Student: One phenylalanine draws my eye on this target: it sits in a strand, with isoleucines from neighbouring helices close by and an aspartate near them. The target is the plasmid stabilization protein from Methanomicrobiales, possibly one domain of it, and the binder is an antibody Fv with a heavy chain (HC) and a light chain (LC).
The target sequence: MTYSIGFSKAGDRDISKLPADVTIRIIKALEKILDDPFVHIQKMKGDHAPPQYKIRVGEYRVILILDKSDNTLLVDGAGHRSTIYKRYGKG
The starting binder, HC then LC: VH: EVQLVESGAEVKKPGASVKVSCKASGYTFLTYAIHWVRQAPGQRLEWMGWILPALDTTKYSQKFQDRVTITRDTSASTAYMELSSLRSEDTAIYYCARILRPHIRLSGGPGRSTLAYWGQGTLVTVSS VL: QSALTQPASVSGSPGQSITISCTGTSSDVGNLKYVSWFQQHPGKAPKLMLYDVSKRPSGVSSRFSGSKSGNTASLTISGLQAEDEADYYCSSDTRNGDVVFGGGTKLTVL

The predicted pose of the binder on its target:
Amino acid sequence: MTYSIGFSKAGDRDISKLPADVTIRIIKALEKILDDPFVHIQKMKGDHAPPQYKIRVGEYRVILILDKSDNTLLVDGAGHRSTIYKRYGKG
Amino acid sequence: EVQLVESGAEVKKPGASVKVSCKASGYTFLTYAIHWVRQAPGQRLEWMGWILPALDTTKYSQKFQDRVTITRDTSASTAYMELSSLRSEDTAIYYCARILRPHIRLSGGPGRSTLAYWGQGTLVTVSS
Amino acid sequence: QSALTQPASVSGSPGQSITISCTGTSSDVGNLKYVSWFQQHPGKAPKLMLYDVSKRPSGVSSRFSGSKSGNTASLTISGLQAEDEADYYCSSDTRNGDVVFGGGTKLTVL
Repeated sequence: MTYSIGFSKAGDRDISKLPADVTIRIIKALEKILDDPFVHIQKMKGDHAPPQYKIRVGEYRVILILDKSDNTLLVDGAGHRSTIYKRYGKG
Repeated sequence: EVQLVESGAEVKKPGASVKVSCKASGYTFLTYAIHWVRQAPGQRLEWMGWILPALDTTKYSQKFQDRVTITRDTSASTAYMELSSLRSEDTAIYYCARILRPHIRLSGGPGRSTLAYWGQGTLVTVSS
Repeated sequence: QSALTQPASVSGSPGQSITISCTGTSSDVGNLKYVSWFQQHPGKAPKLMLYDVSKRPSGVSSRFSGSKSGNTASLTISGLQAEDEADYYCSSDTRNGDVVFGGGTKLTVL
């Protein structure tokens, strides 16, 4: 099964705010999801539709949404671990 | 605002090479593939290849892969297309274009190349 | 033949609707899931009018709409205006990750 990585408007906006070195590390990590079955990807807690997943990149987190109809993992958010979960968790 | 500004027109002799630059501004250069597309006078648009700056990965059209090299300079937010062994039929306007949103795929796999932003075009004339 | 086939020309009168077709003629272009449409006026770079078959970028008039049936995508321009006179190209990704353009359609507004 061949997947690609896409970006939602929110994900694209988040990435655009990050320092260049962080952005490069995130993009490399996303490429590894496509190539390496051992890359850590965790389903996020909560009853989300569609399901949400995360990966860790140092102190940063990237939130992914699975679109099975399009064979696409959509980056929906990216940010520092201290702030990113406020958008995806319950307060 | 997103802008792609290409280098100026060039006149070349057959057998020479040309290197066209595409300076990007108004967005994060690293995450968006830059495509190169040319158009000979009165002819259709013709895709040449792309580069993803963050990874320095490229894909070339089979027609051009033995003569084209696409590179980038991340510190200058600039992509380049070099076409070697020029022929008269290479006379064309050369465009760079940026995809609408970032998209990462395995090399050689299917993609989603929504070319949303275009440079102004660079006329390259090859004549003896 | 091109992997994407378009009519060489179409014409219409102001106020009418016209449709430009883009047909996949080889297995390389599959089912045209991610078709884009471009408008090009003389001397200008192409402008994205539609993507993903039917989505309009910000700033593109709702007079431009898109659809797909089988291996044929269609661009429809309603309420035709003089400034719509231009060349129109469809594009798609191939199965091996290349980008292909149709041969282009010259739209004349009479």

Tutor: That phenylalanine is Phe7, the isoleucines are Ile15 and Ile27, and the aspartate is Asp12. Binder residues are numbered sequentially along each chain. Keep in mind that both the structures and the binding outcomes here are computed, not measured. At the start, HC Leu30 in CDR-H1 lies against target Ala20, Thr23 and Ile24, and HC Tyr32 hydrogen-bonds to Asp12. HC Ile104 in CDR-H3 pairs backbone to backbone with Ile5.

Student: Begin with HC T31I/P102A. Thr31 is in CDR-H1 and touches Ile27; Pro102 is in CDR-H3, against Phe7 and Asp12. What happens?

Tutor: The variant is predicted to bind more tightly, so both mutations enter the working design. Ile31 keeps Ile27 and adds Phe7 and Ile15, while Ala102 keeps Phe7 but leaves Asp12. A larger nonpolar side chain probably suits this greasy patch, though the pair doesn't show which mutation matters more.

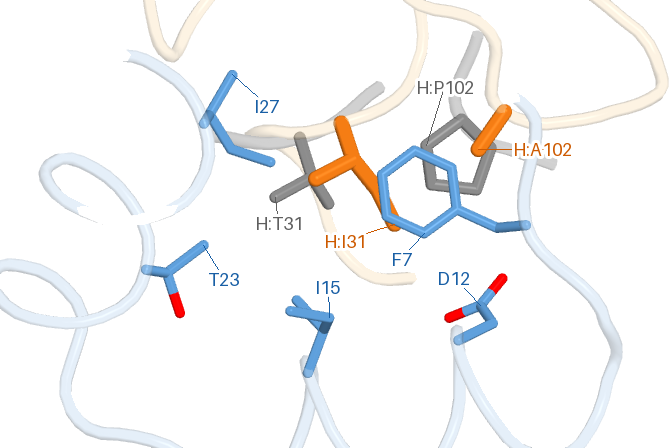
Close-up of HC T31I/P102A, with the old side chains gray, the new ones orange, and target residues Phe7, Asp12, Ile15, Thr23 and Ile27 blue. Dashes in these pictures mark polar contacts in a single prediction; the discussion ignores those that don't recur across predictions.

Student: Next comes I31Y/Y32F in the HC with K33E in the LC. LC Lys33, in CDR-L1, forms a salt bridge with Asp70.

Tutor: This one is far less likely to bind, by the model, and the working design stays as it was. The prediction settles on no reliable placement for the variant, so there are no new contacts to read. One plausible contributor is LC Glu33, which would put a negative charge where a positive one had faced Asp70, but the three mutations can't be separated.

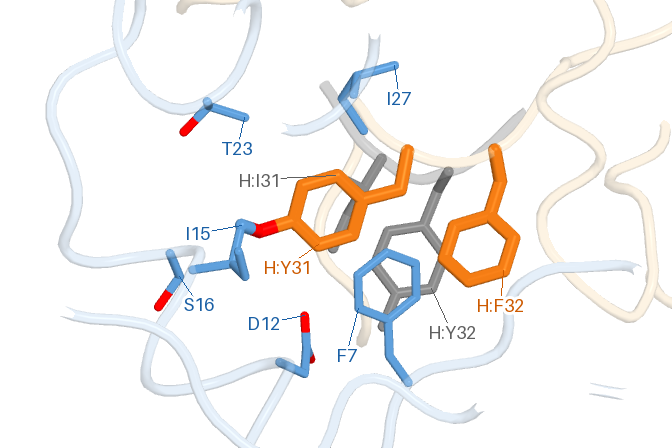
Close-up of HC I31Y/Y32F, with target residues Phe7, Asp12, Ile15, Ser16, Thr23 and Ile27.

Student: How about HC L30H/I31E, two neighbours in CDR-H1 that both rest on nonpolar helix residues?

Tutor: It is predicted to bind much more weakly, and neither mutation is kept. His30 holds on to Ala20 and Ile24 and hydrogen-bonds to Thr23. Glu31 gains a hydrogen bond to Ser16 and touches Ile15 and Thr23, but gives up Phe7 and Ile27. The new polar contacts evidently don't compensate, perhaps because a charge is poorly suited to a mostly nonpolar patch.

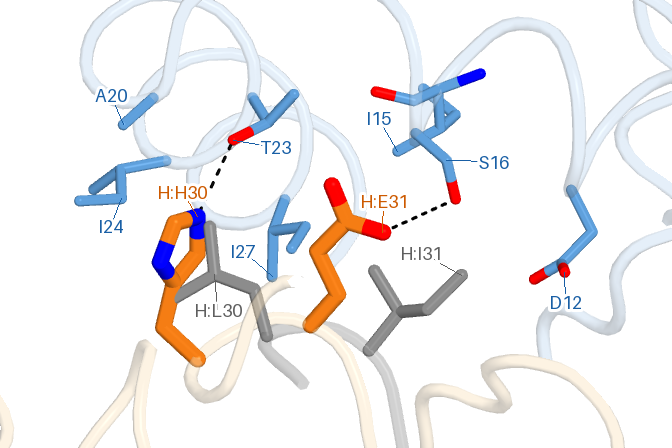
Close-up of HC L30H/I31E, with target residues Asp12, Ile15, Ser16, Ala20, Thr23, Ile24 and Ile27.

Student: Then HC L106P, a single mutation in CDR-H3. Leu106 leans on Leu34 in a target helix.

Tutor: The variant is more likely to bind, by the model, and P106 joins the working design. Pro106 trades Leu34 for Thr2 and Tyr3, in a loop near the target's start. Elsewhere, HC Ile104 picks up Glu31, while LC Lys33 loses its salt bridge with Asp70. Proline's stiffness may help the loop hold this arrangement, though the contacts alone don't prove that.

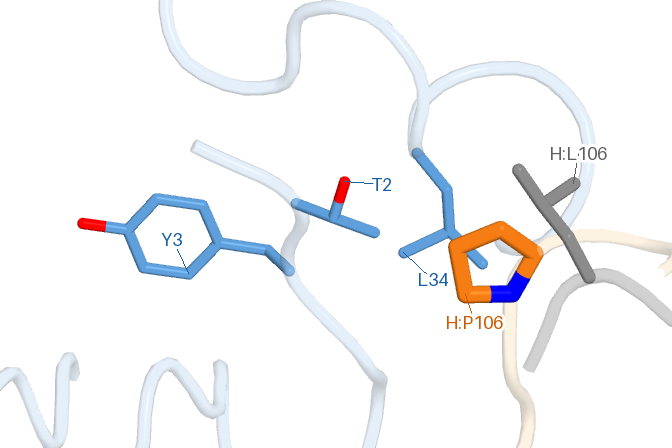
Close-up of HC L106P, with target residues Thr2, Tyr3 and Leu34.

Student: Now the LC: D98E in CDR-L3. Asp98 has no lasting contact with the target.

Tutor: Predicted binding is about the same, so the working design doesn't change. Glu98 makes no lasting contact either, and it carries the same charge, so a flat result is unsurprising.

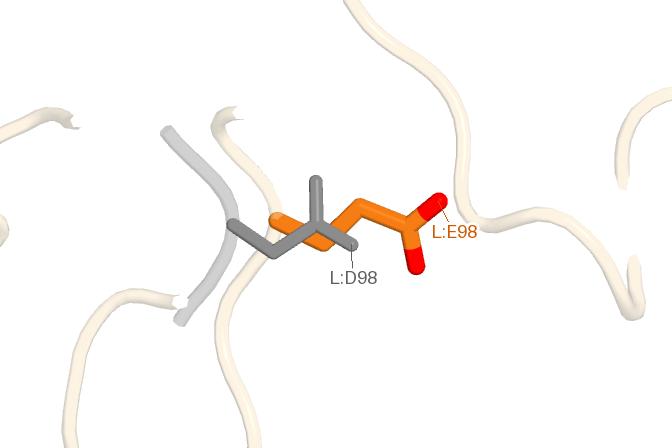
Close-up of LC D98E, with no target residue close enough to be drawn.

Student: Consider HC T28R/A54Y/H103Q. Thr28, in CDR-H1, hydrogen-bonds to Asp12 and touches Ser16; Ala54, in CDR-H2, sits on Ile27; His103, in CDR-H3, is only loosely near Ile5 and Phe7.

Tutor: All three are dropped, because the variant is predicted to bind far more weakly. Arg28 loses Asp12 and hydrogen-bonds to the backbone of Leu18 instead. Tyr54 keeps Ile27 and adds Glu31, and Gln103 is as loosely placed as His103 was. The whole binder shifts, and HC Leu30 loses Ala20 and Thr23. Bulkier side chains at 28 and 54 may force that shift, but the variant can't say which is responsible.

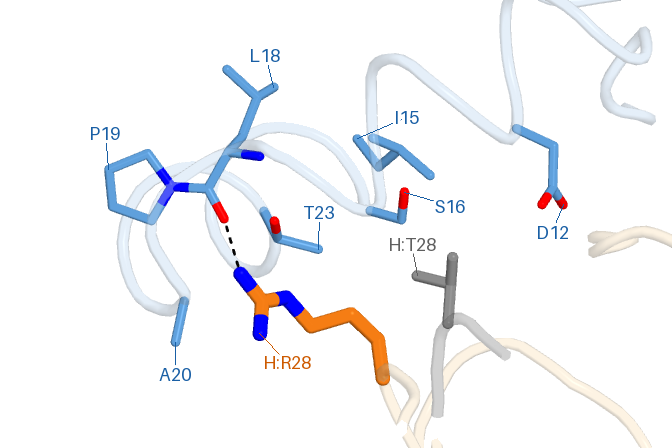
Close-up of HC T28R, with target residues Asp12, Ile15, Ser16, Leu18, Pro19, Ala20 and Thr23.

Student: Does HC T28V, on its own, tell us more about that position?

Tutor: It does: the variant is predicted to bind more weakly, though the drop is less severe, and Thr28 stays. Val28 is close to threonine in size and still touches Ser16, but the hydrogen bond to Asp12 is gone. Valine's side chain can't form one, which is the likeliest reason for the loss.

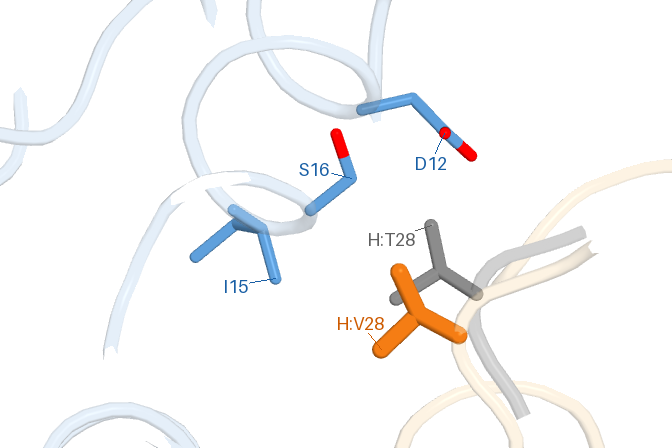
Close-up of HC T28V, with target residues Asp12, Ile15 and Ser16.

Student: What about HC H103N/I104M in CDR-H3? Ile104 is the residue whose backbone pairs with Ile5, and its side chain reaches Phe7, Ile27, Leu30 and Glu31.

Tutor: By the model, it is about as likely to bind as before, so the working design stands. Met104 keeps the backbone pairing, loses Phe7 and gains Leu34. Asn103 remains loosely placed. Swapping one nonpolar side chain for another probably preserves most of what this position contributes.

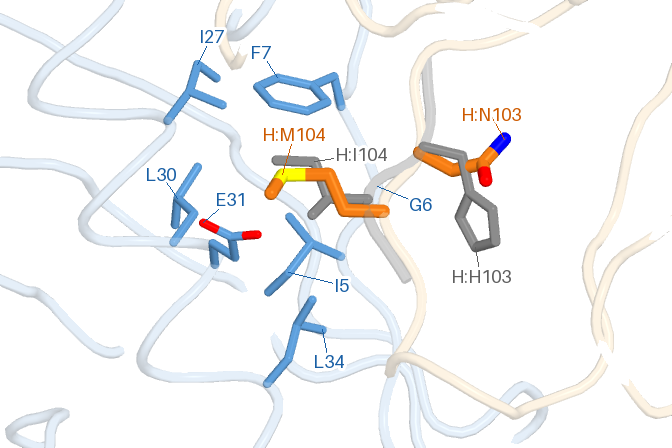
Close-up of HC H103N/I104M, with target residues Ile5, Gly6, Phe7, Ile27, Leu30, Glu31 and Leu34.

Student: Take HC A54D together with LC Y34S. LC Tyr34, in CDR-L1, is loosely near Asp70.

Tutor: This variant is much less likely to bind, by the model, and is set aside. HC Asp54 loses Ile27 and comes close to Glu31, a like charge, while LC Ser34 has no lasting contact. The binder shifts, and HC Thr28 loses both Asp12 and Ser16. Repulsion between Asp54 and Glu31 is a reasonable suspect, although the LC mutation came along with it.

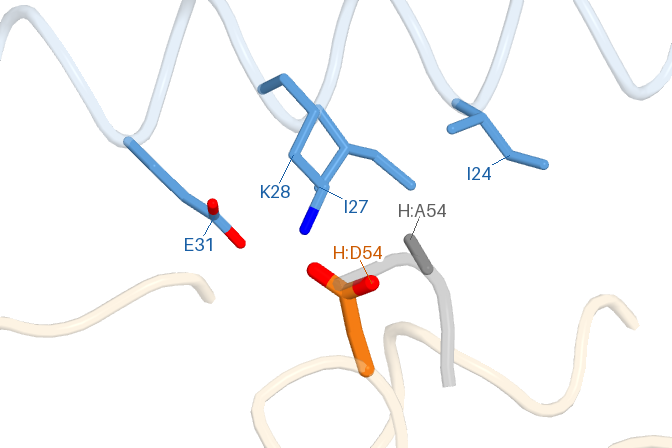
Close-up of HC A54D, with target residues Ile24, Ile27, Lys28 and Glu31.

Student: HC I31T/H103K/P106L would restore the starting residues at 31 and 106 and put a lysine at 103.

Tutor: The prediction is far weaker binding, and the working design keeps Ile31, His103 and Pro106. Thr31 still touches Phe7 and Ile27 but loses Ile15. Lys103 reaches Ser4, and Leu106 exchanges Tyr3 for Leu34 while keeping Thr2. The smaller, more polar Thr31 probably covers the nonpolar patch less well, but the three effects are mixed.

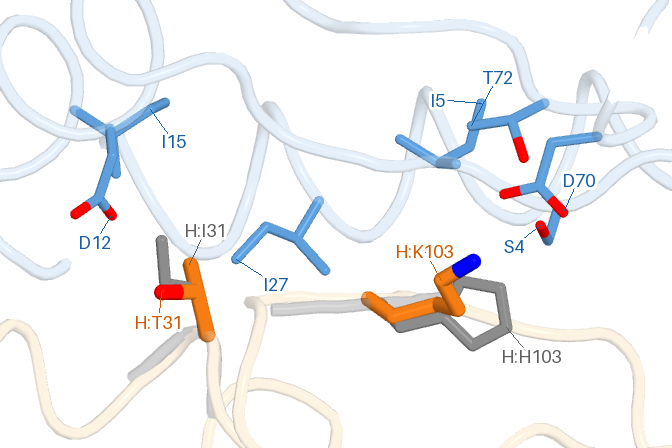
Close-up of HC I31T/H103K, with target residues Ser4, Ile5, Asp12, Ile15, Ile27, Asp70 and Thr72.

Student: Next, HC A102P with LC P57A/D93G. The two LC positions, in CDR-L2 and CDR-L3, have no lasting contact with the target.

Tutor: Predicted binding is roughly unchanged, and none of the three is carried forward. Pro102 touches Phe7 just as Ala102 does, and the LC positions remain out of contact. Proline seems tolerable at 102, which hints that T31I mattered more in the first variant, though the rest of the design has changed since then.

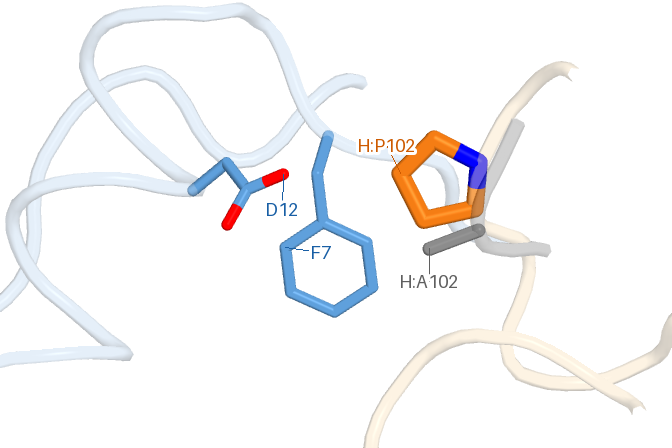
Close-up of HC A102P, with target residues Phe7 and Asp12.

Student: And HC Y32L/A102G? Tyr32 makes the hydrogen bond to Asp12.

Tutor: It is predicted to bind far more weakly, so Tyr32 and Ala102 stay. Leu32 turns to Phe7 and loses Asp12, while Gly102 is left only loosely near Ile5, Gly6 and Phe7. The binder shifts too. Leucine can't replace tyrosine's hydrogen bond, a likely part of the cost, but glycine's share is unknown.

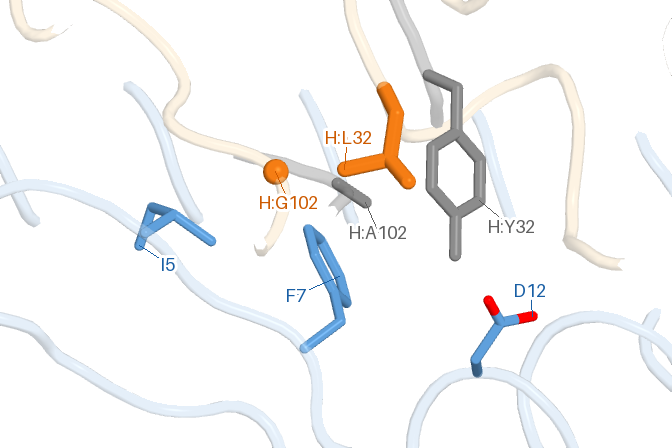
Close-up of HC Y32L/A102G, with target residues Ile5, Phe7 and Asp12.

Student: HC L30Y is a single mutation, so it should be easier to read.

Tutor: The variant is far less likely to bind, by the model, and Leu30 remains. Tyr30 still touches Ala20 and Ile24 but loses Thr23. Its neighbours suffer as well: Thr28 loses Asp12 and Ser16, and Ile31 loses Phe7. A larger aromatic ring probably fits less well in the space leucine fills.

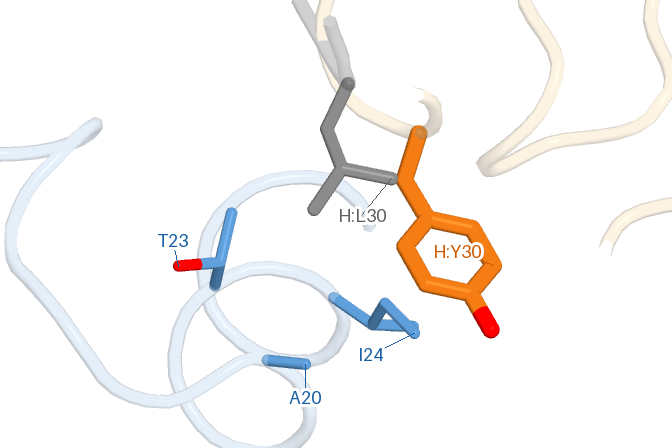
Close-up of HC L30Y, with target residues Ala20, Thr23 and Ile24.

Student: Suppose position 30 gets smaller instead: HC L30A/L55I. Leu55, in CDR-H2, covers Ile27, Lys28 and Glu31.

Tutor: That, too, is predicted to bind much more weakly, and both leucines are kept. Ala30 is left with only a loose approach to Thr23, and Ile55 retains Ile27 and Lys28 but loses Glu31. Alanine's lost nonpolar surface is the more obvious deficit, though L55I isn't tested alone.

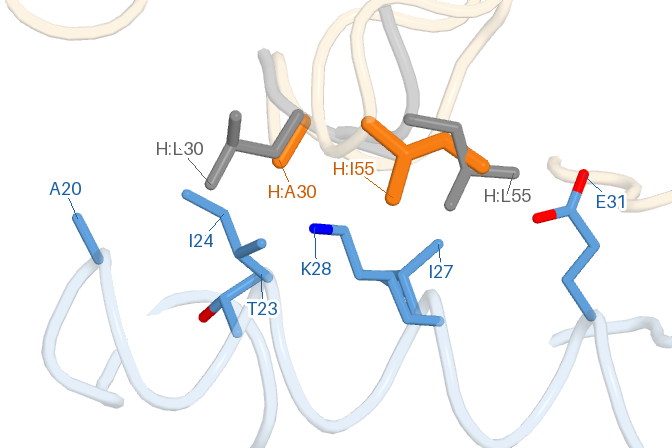
Close-up of HC L30A/L55I, with target residues Ala20, Thr23, Ile24, Ile27, Lys28 and Glu31.

Student: What does HC T28L/Y32A do to the two residues that hold Asp12?

Tutor: Binding is expected to be far weaker, and the working design is unchanged. Leu28 touches Ile15 and Thr23 instead, and Ala32 makes no lasting contact, so both hydrogen bonds to Asp12 vanish. Leaving that charged residue without partners is a likely cause.

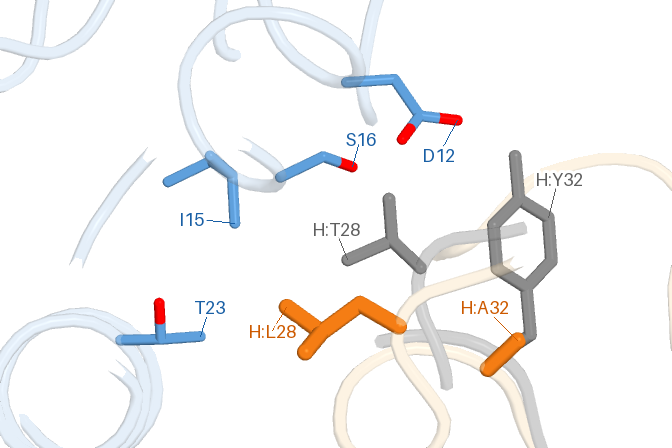
Close-up of HC T28L/Y32A, with target residues Asp12, Ile15, Ser16 and Thr23.

Student: HC I31L/P106S looks gentler at 31, since leucine and isoleucine are the same size.

Tutor: Even so, the variant is predicted to bind more weakly, and it isn't kept. Leu31 touches the same Phe7, Ile15 and Ile27. Ser106 has only loose proximity to Thr2, Tyr3, Leu34 and Asp35, where Pro106 had firmer contact with Thr2 and Tyr3. Suspicion falls on the small, polar serine, but a subtle misfit of Leu31 can't be excluded.

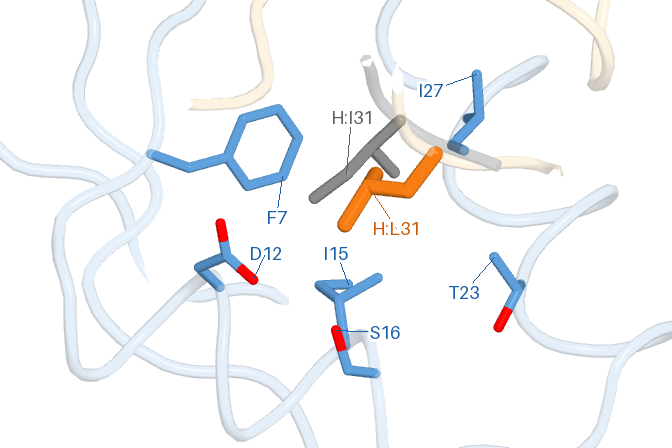
Close-up of HC I31L, with target residues Phe7, Asp12, Ile15, Ser16, Thr23 and Ile27.

Student: Now HC I99V/R101E/S107N, all in CDR-H3 and none in lasting contact with the target beforehand.

Tutor: The variant is more likely to bind, by the model, and all three mutations join the working design. The backbones of Asn107 and Gly108 now hydrogen-bond to Glu31, while Val99 and Glu101 still make no lasting contact. HC Arg112 loses its salt bridge with Asp70. The new hydrogen bonds could account for the gain, but no variant separates the three mutations.

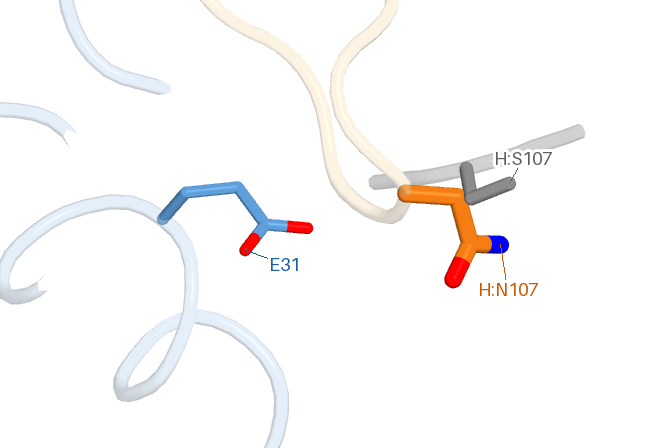
Close-up of HC S107N, with target residue Glu31.

Student: With those in place, what does HC I31T/P106L do? Ile31 now touches Phe7 and Ile27, and Pro106 touches Thr2 and Leu34.

Tutor: It is predicted to bind far more weakly, so Ile31 and Pro106 stay. Thr31 keeps only Ile27, and Leu106 moves to Leu34 and Asp35. Thr28 loses its hydrogen bond to Asp12, and Asn107 loses its own to Glu31. Arg112 regains its salt bridge with Asp70, which evidently isn't enough. Lost nonpolar contact at 31 is a fair explanation, shared with whatever Leu106 does.

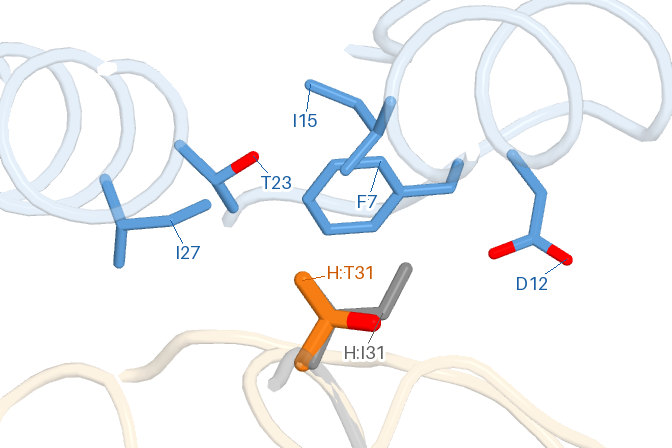
Close-up of HC I31T, with target residues Phe7, Asp12, Ile15, Thr23 and Ile27.

Student: So which design comes out best overall?

Tutor: The one carrying HC T31I/I99V/R101E/P102A/L106P/S107N, with the LC unchanged. It is predicted to bind far more tightly than the start.
The final binder, HC then LC: VH: EVQLVESGAEVKKPGASVKVSCKASGYTFLIYAIHWVRQAPGQRLEWMGWILPALDTTKYSQKFQDRVTITRDTSASTAYMELSSLRSEDTAIYYCARVLEAHIRPNGGPGRSTLAYWGQGTLVTVSS VL: QSALTQPASVSGSPGQSITISCTGTSSDVGNLKYVSWFQQHPGKAPKLMLYDVSKRPSGVSSRFSGSKSGNTASLTISGLQAEDEADYYCSSDTRNGDVVFGGGTKLTVL

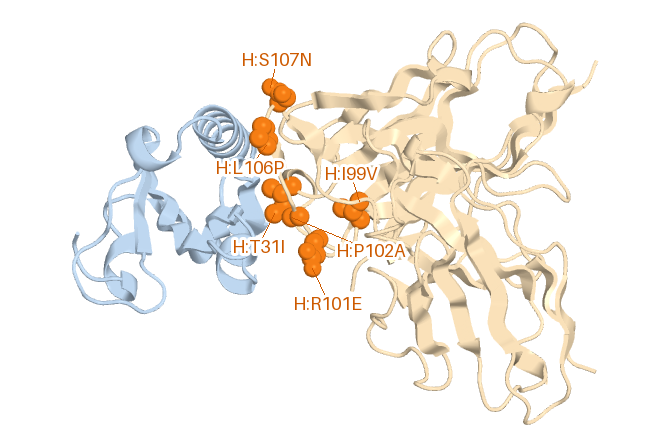
The whole final complex, with the target pale blue, the binder pale orange, and the side chains that differ from the start shown as orange spheres.

Student: What does this target want from a binder?

Tutor: The predictions favor an HC-led interface with a nonpolar centre and a few well-placed hydrogen bonds. Position 30 wants leucine against Ala20, Thr23 and Ile24: tyrosine alone does badly, and histidine and alanine fail in combinations. Position 31 favors isoleucine near Phe7 and Ile27; threonine, tyrosine and glutamate all appear in much weaker variants, while leucine is unresolved.

Student: And the polar positions?

Tutor: Keep threonine at 28 and tyrosine at 32, both bonded to Asp12. Valine at 28 shows the cost most directly; the evidence at 32 always comes with other mutations. In CDR-H2, a small alanine at 54 and leucine at 55 are the safer choices, though neither is tested alone. In CDR-H3, alanine or proline serves at 102, and isoleucine or methionine at 104. Proline is favored at 106, and the backbone at 107 and 108 is best left free to reach Glu31.

Student: What should a designer avoid?

Tutor: Avoid charge in the nonpolar patch, and negative side chains facing Glu31 or Asp70, though those warnings rest on combined mutations. Don't expect much from LC 57, 93 or 98, which lie out of contact and change little in the predictions. And don't simply count polar contacts: several weaker variants gain some while losing the fit around Phe7 or the hold on Asp12.